Designing a minibinder for an AmiR N-terminal domain-containing protein from Alphaproteobacteria

Target sequence: MSARRRRPLAEWHAVVLHRPHPAADALVRQLERLRITTRLVWPELTAAEASADVVFFDADMGYDGQFPWPAGHAPMPLVALIGSEAPGRVEWALAQGSDAHLLKPIGSAGVYSAILIAAHGFAARSPRPRRSAIWKAGCVAVRTWFAPWST

Starting binder: DEEREQERRLIRFFLNILKNALRGDNYYNREELAENFAYFFKRFPHFFPEEILEIFDKSGGPFSDATLDAIIKYFKNNPDFLEALEAFAQ

Predicted complex (target, then binder):
Amino acid sequence: MSARRRRPLAEWHAVVLHRPHPAADALVRQLERLRITTRLVWPELTAAEASADVVFFDADMGYDGQFPWPAGHAPMPLVALIGSEAPGRVEWALAQGSDAHLLKPIGSAGVYSAILIAAHGFAARSPRPRRSAIWKAGCVAVRTWFAPWST
Amino acid sequence: DEEREQERRLIRFFLNILKNALRGDNYYNREELAENFAYFFKRFPHFFPEEILEIFDKSGGPFSDATLDAIIKYFKNNPDFLEALEAFAQ
Repeated sequence: MSARRRRPLAEWHAVVLHRPHPAADALVRQLERLRITTRLVWPELTAAEASADVVFFDADMGYDGQFPWPAGHAPMPLVALIGSEAPGRVEWALAQGSDAHLLKPIGSAGVYSAILIAAHGFAARSPRPRRSAIWKAGCVAVRTWFAPWST
Repeated sequence: DEEREQERRLIRFFLNILKNALRGDNYYNREELAENFAYFFKRFPHFFPEEILEIFDKSGGPFSDATLDAIIKYFKNNPDFLEALEAFAQ
């Protein structure tokens, strides 16, 4: 088990991807009350943020250039920030690869739950080894993640 | 050069939301669109022609639907400005 998957939330680094705005500031404050180190970034993630343990992103503006990865391939849990739960808005956030969402305006409620839901969804979409299949053969199919270029 | 790269990112963001508005894509409501246009006009006024800034300044507050329509109409009628922003964002 990697230390990253079992680390306490207080050791996590979060990115909030949102234009400067009181709603983003409120989220940053709630994350810091949870002892999560937080950076506000806008309008795009760069490679410098790829080590974040969780990303919260604004889903209300329909900007599909926010991430350096293809939809569905985020290397960490994603939480969408939405202004309403209208079906089109939620569907757009899911298409970007969100693992959870959080309704604006941001208060103390729901932030911790959103992190847990996103972490759970991320774990479910992450590859993991099949213990018996791997050790039985001594020669195993490379996990999809580790061999994107294998022949 | 980090500042110039950030300016390119900001203009790409603006172009995306403007192009959605020009196509009539109503993914977000008109209030959210107006708030974002107002943010850009206030924060980065030097990216925009004086005509846009005058329309915005005369609104006196949050965008009315008429002000938003006038801004959208300006961009529809001035495709050379849109092309100049796209070139800048490369």

All structures and effects on binding described here were computed, and none has been tested by experiment.

1. Carrying Q6T, the binder was predicted to bind far worse than the running best, the starting design. In the binder's first helix, Q6 had hydrogen-bonded to the backbone of target W42. The shorter threonine made no lasting contact, probably for lack of reach, and binder R9 lost its salt bridge to target E44.

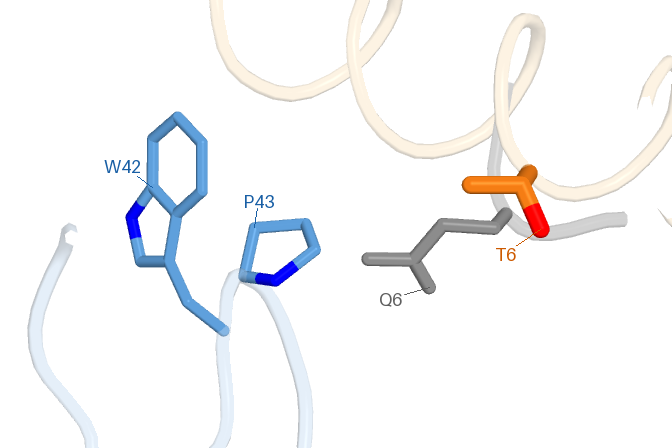
Q6T beside target W42 and P43, with the old side chain gray, the new one orange and the target's residues blue. Dashes in these pictures mark polar contacts in a single prediction; the description keeps to bonds found in a majority of the models.

2. By the model's reckoning, the R12Y/Y27K/E32D/E35D variant was a far weaker binder than the running best. R12 and E35 had formed salt bridges with target E44 and R19, while Y27, in a binder loop, had hydrogen-bonded to the backbone of target A59 and rested against G62, R89 and W92. The variant could not be placed reliably, and no single replacement could be blamed.

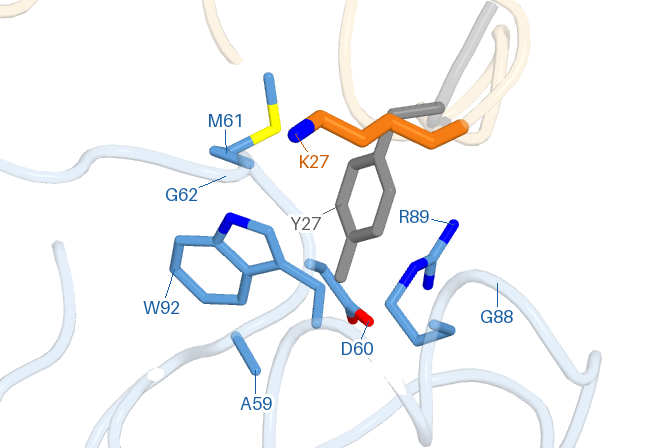
Y27K with target A59 to G62, G88, R89 and W92.

3. Upon Q6L/R9N/Y27I/Y39W, the complex was predicted to form far less readily. Leucine could not supply Q6's side-chain hydrogen bond, asparagine lacked R9's charge, and isoleucine lacked Y27's ring. Y39, in the second helix, had leaned on target W42. Any of these changes might have mattered, but the variant's position on the target was too uncertain to tell.

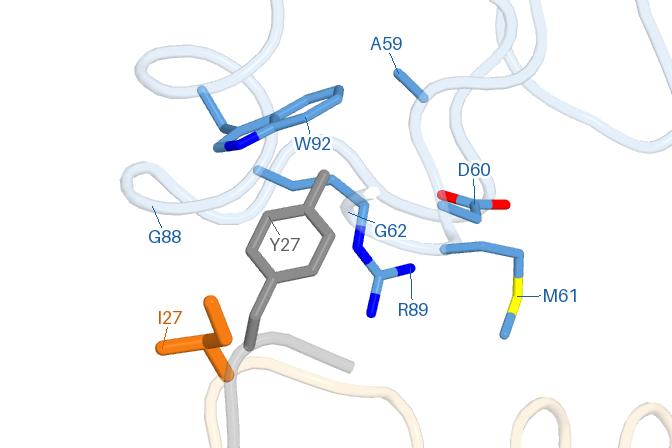
Y27I laid onto the earlier design's pose, near target A59 to G62, R89 and W92.

4. The N16R/Y27K/Y39S/F40W variant seemed, in the model, to bind far less strongly than the running best, and it sat differently on the target. R16 still touched target Y63, but K27 made only a backbone hydrogen bond with target R89. Neither S39 nor W40 kept its predecessor's packing against target W42. Binder L10 also left W42, and R12 lost its salt bridge. The loss of aromatic packing was a plausible cause.

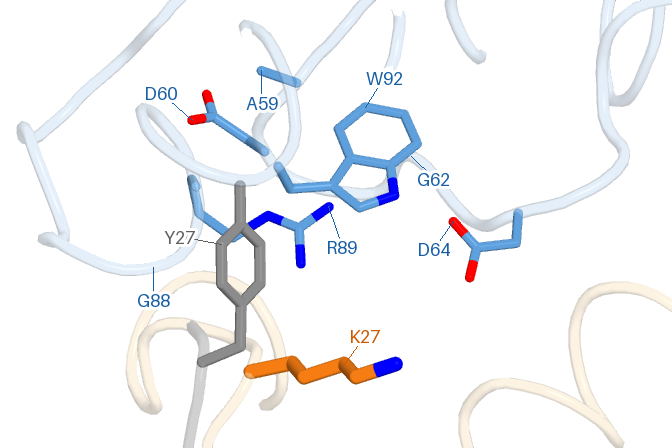
Y27K with target A59, D60, G62, R89 and W92.

5. For F13K, the predicted call was far worse. F13, in the first helix, had nestled among target W42, P43, M61 and Y63. With lysine there, no dependable binding arrangement emerged, suggesting that this largely nonpolar patch suited a ring much better than a flexible, charged chain.

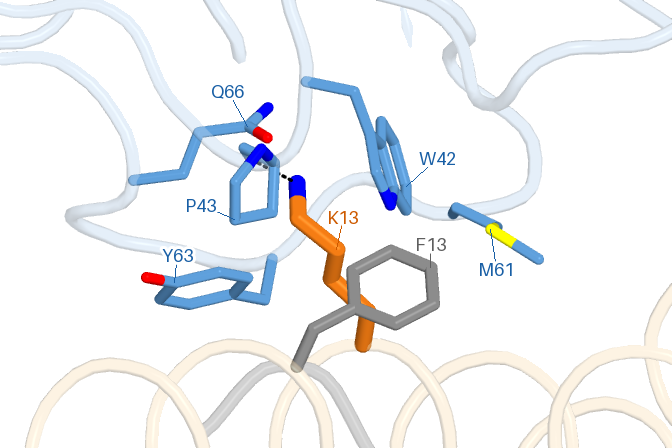
F13K among target W42, P43, M61, Y63 and Q66.

6. Carrying N16V, the binder was expected to bind much like the running best. Valine lay against target Y63 just as asparagine had, so the amide appeared dispensable at this spot in the first helix. The replacement was not kept.

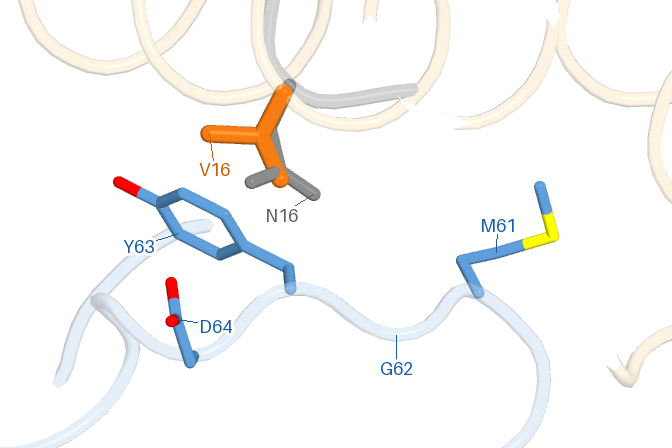
N16V beside target M61, G62, Y63 and D64.

7. By the model's reckoning, the L10V/I17R/Y28R/Y39W variant was a far weaker binder than the running best, with no clear placement on the target. L10 and Y39 had both touched target W42, and I17 and Y28 had covered target M61. Surrounding that methionine with arginines may have been costly, though their effect could not be separated from the others.

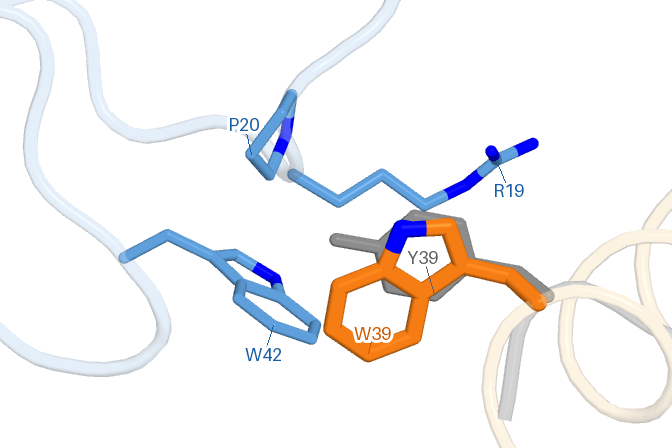
Y39W laid onto the earlier design's pose, near target R19, P20 and W42.

8. Upon R12I, the complex was predicted to form less readily. The arginine, in the first helix, had paired with target E44, whereas the short, uncharged isoleucine found no steady partner. Binder Y28 and N29 gained hydrogen bonds involving the backbone, to target R89 and D60 respectively, but these apparently did not make up for the salt bridge.

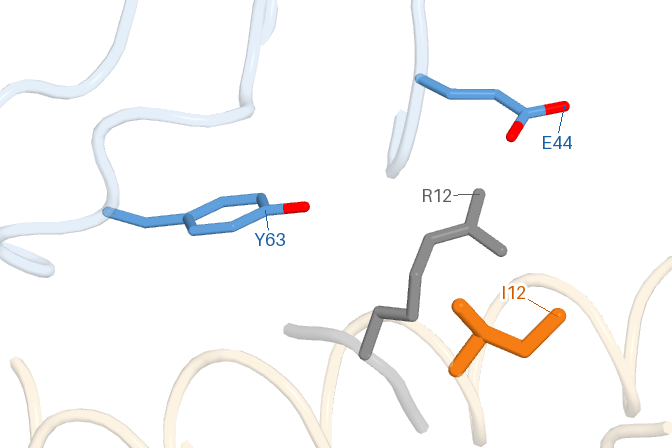
R12I with target E44 and Y63.

9. The R9Y/I17L/Y28W/E32D variant appeared, by prediction, to bind far less strongly than the running best. It removed the arginine that had met target P43 and E44, reshaped the side chains touching target M61, and kept a negative charge at the position near target D60. Its orientation remained unresolved, so contacts could not explain the drop.

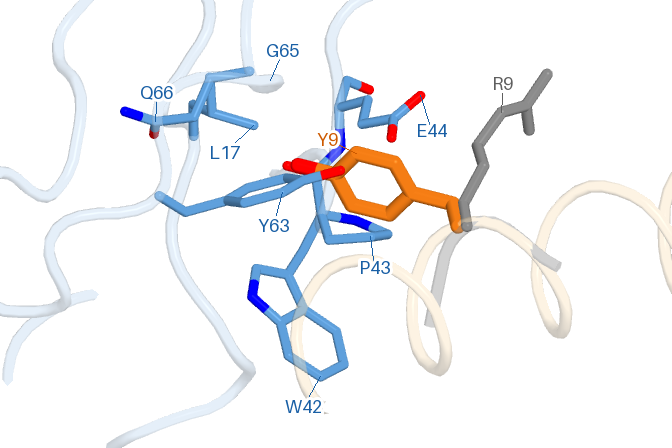
R9Y laid onto the earlier design's pose, near target W42, P43, E44 and Y63.

10. For F13N, the computed call was far worse. As with lysine, the model found no trustworthy fit. A small polar amide probably could not replace the broad surface that phenylalanine had offered target W42, P43, M61 and Y63.

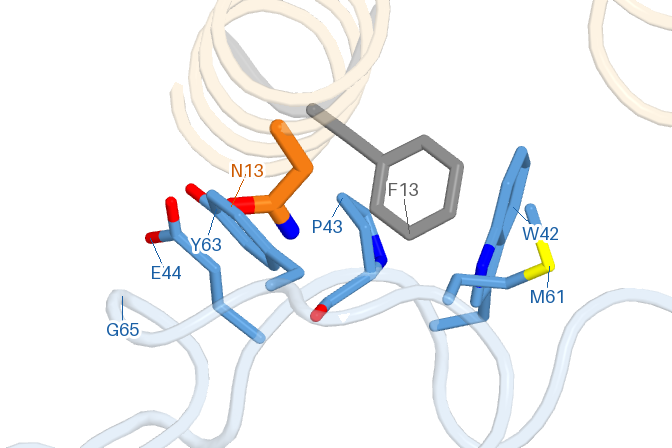
F13N laid onto the earlier design's pose, among target W42, P43, M61 and Y63.

11. Carrying F13Y, the binder was predicted to bind about as well as the running best. Tyrosine preserved the packing against target W42, P43, M61 and Y63. Set beside the lysine and asparagine candidates, this suggested that the ring mattered and an added hydroxyl was tolerated. The starting design stayed in place.

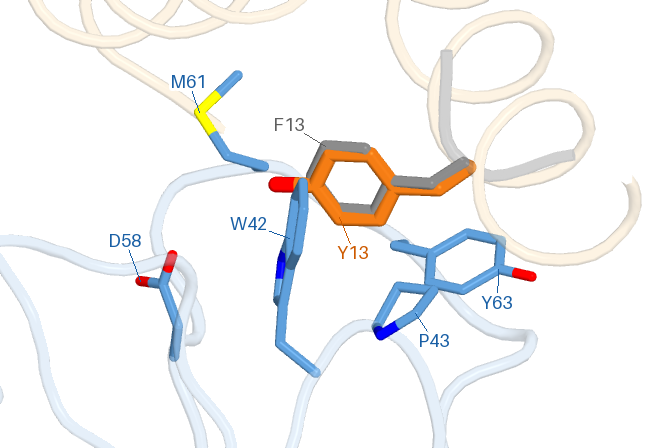
F13Y among target W42, P43, D58, M61 and Y63.

12. By the model's reckoning, the N16L variant was a far weaker binder than the running best and could not be positioned with any certainty. Asparagine and valine had both fitted against target Y63. Leucine's shape may have been awkward there, but the longer arginine had kept that contact in candidate 4, so the cause remained unclear.

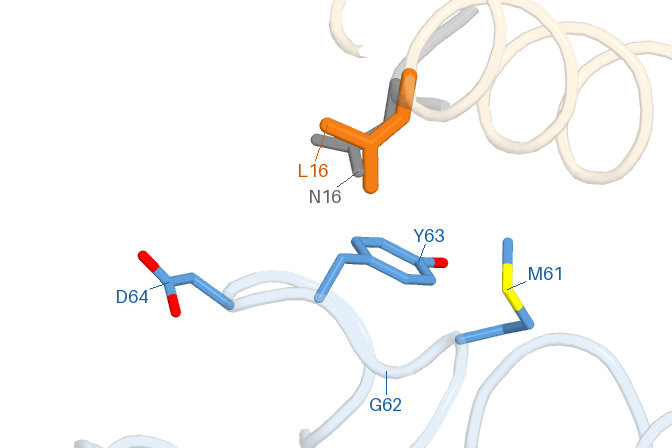
N16L beside target M61, G62, Y63 and D64.

13. Upon N36D, the complex was expected to form less readily. In the second helix, N36 had hydrogen-bonded to target R19 and touched both R19 and M61. Aspartate made a salt bridge to R19 but gave up the packing. Meanwhile, binder E35 lost its own bridge to R19, and I17 parted from M61. The new charge seemed merely to displace an existing pairing, at the cost of nonpolar contact.

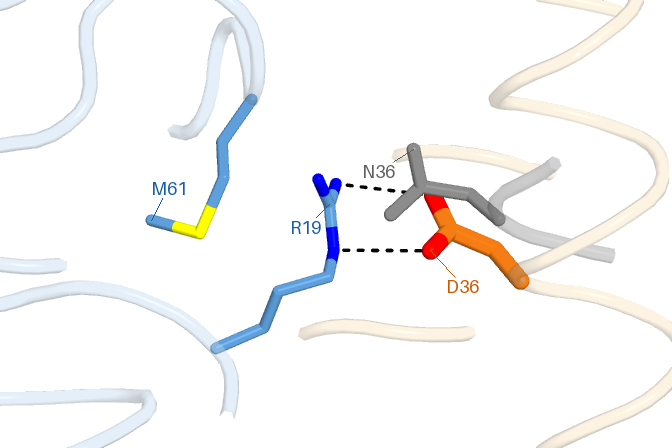
N36D with target R19 and M61.

14. The L10E variant seemed, in the model, to bind more strongly than the running best, and took its place. Glutamate lay against target W42 and P43 as leucine had, presumably through its methylene groups. Binder Y39 gained contact with target P20, while R9 lost its salt bridge to E44. These contacts did not clearly account for the gain.

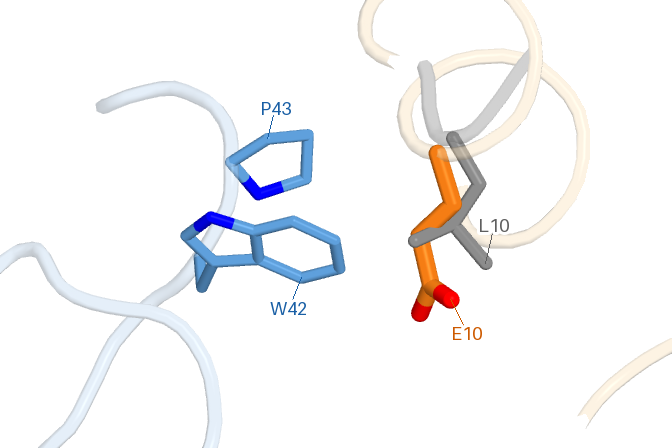
L10E beside target W42 and P43.

15. For F13Y/N16S/Y28F/N36V, added on top of L10E, the predicted call was better, and all were kept. Y13 retained the ring's contacts, and S16 still met target Y63. In the running best, Y28 had only grazed target D60 and R89, whereas F28 settled against M61. V36 gave up the hydrogen bond to target R19 but pressed against R19 and M61, and binder E32 also reached M61. Fuller coverage of that methionine may have helped, though no replacement could be credited alone.

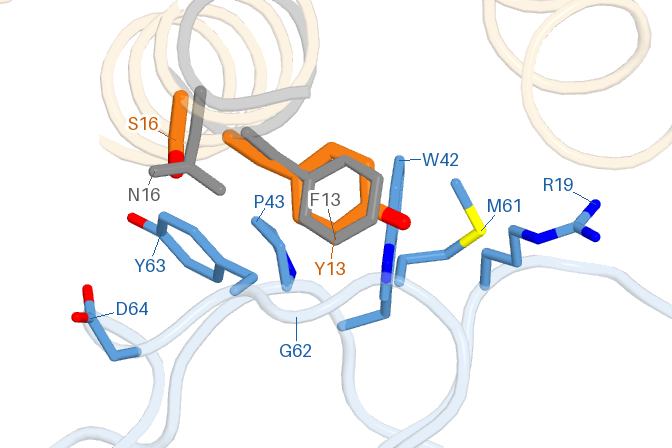
F13Y and N16S with target R19, W42, P43 and M61 to D64.

The best design overall carried L10E/F13Y/N16S/Y28F/N36V. It had a confidently modeled interface and was predicted to bind far better than the start.

Final binder: DEEREQERREIRYFLSILKNALRGDNYFNREELAEVFAYFFKRFPHFFPEEILEIFDKSGGPFSDATLDAIIKYFKNNPDFLEALEAFAQ

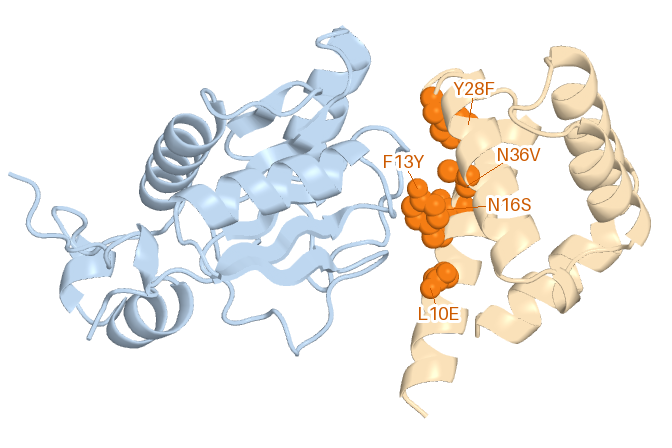
The final complex, with the target pale blue, the binder pale orange and the side chains that differ from the start as orange spheres.

For this target, the predictions favored a phenylalanine or tyrosine at binder position 13, set among target W42, P43, M61 and Y63. Around it, they favored Q6 reaching the backbone of target W42, R12 pairing with target E44, and glutamate over leucine at position 10. In the final model, binder I17, F28 and V36 covered target M61, Y39 and F40 met W42, and E35 paired with R19. Binder Y27 spanned target A59 to G62, R89 and W92. Keeping it looked prudent, although it was only ever replaced alongside other residues.

At position 16, the predictions tolerated asparagine or valine, and serine in combination, but not leucine. They also argued against threonine at 6, isoleucine at 12, lysine or asparagine at 13, and aspartate at 36, where a new salt bridge came at the expense of existing contacts.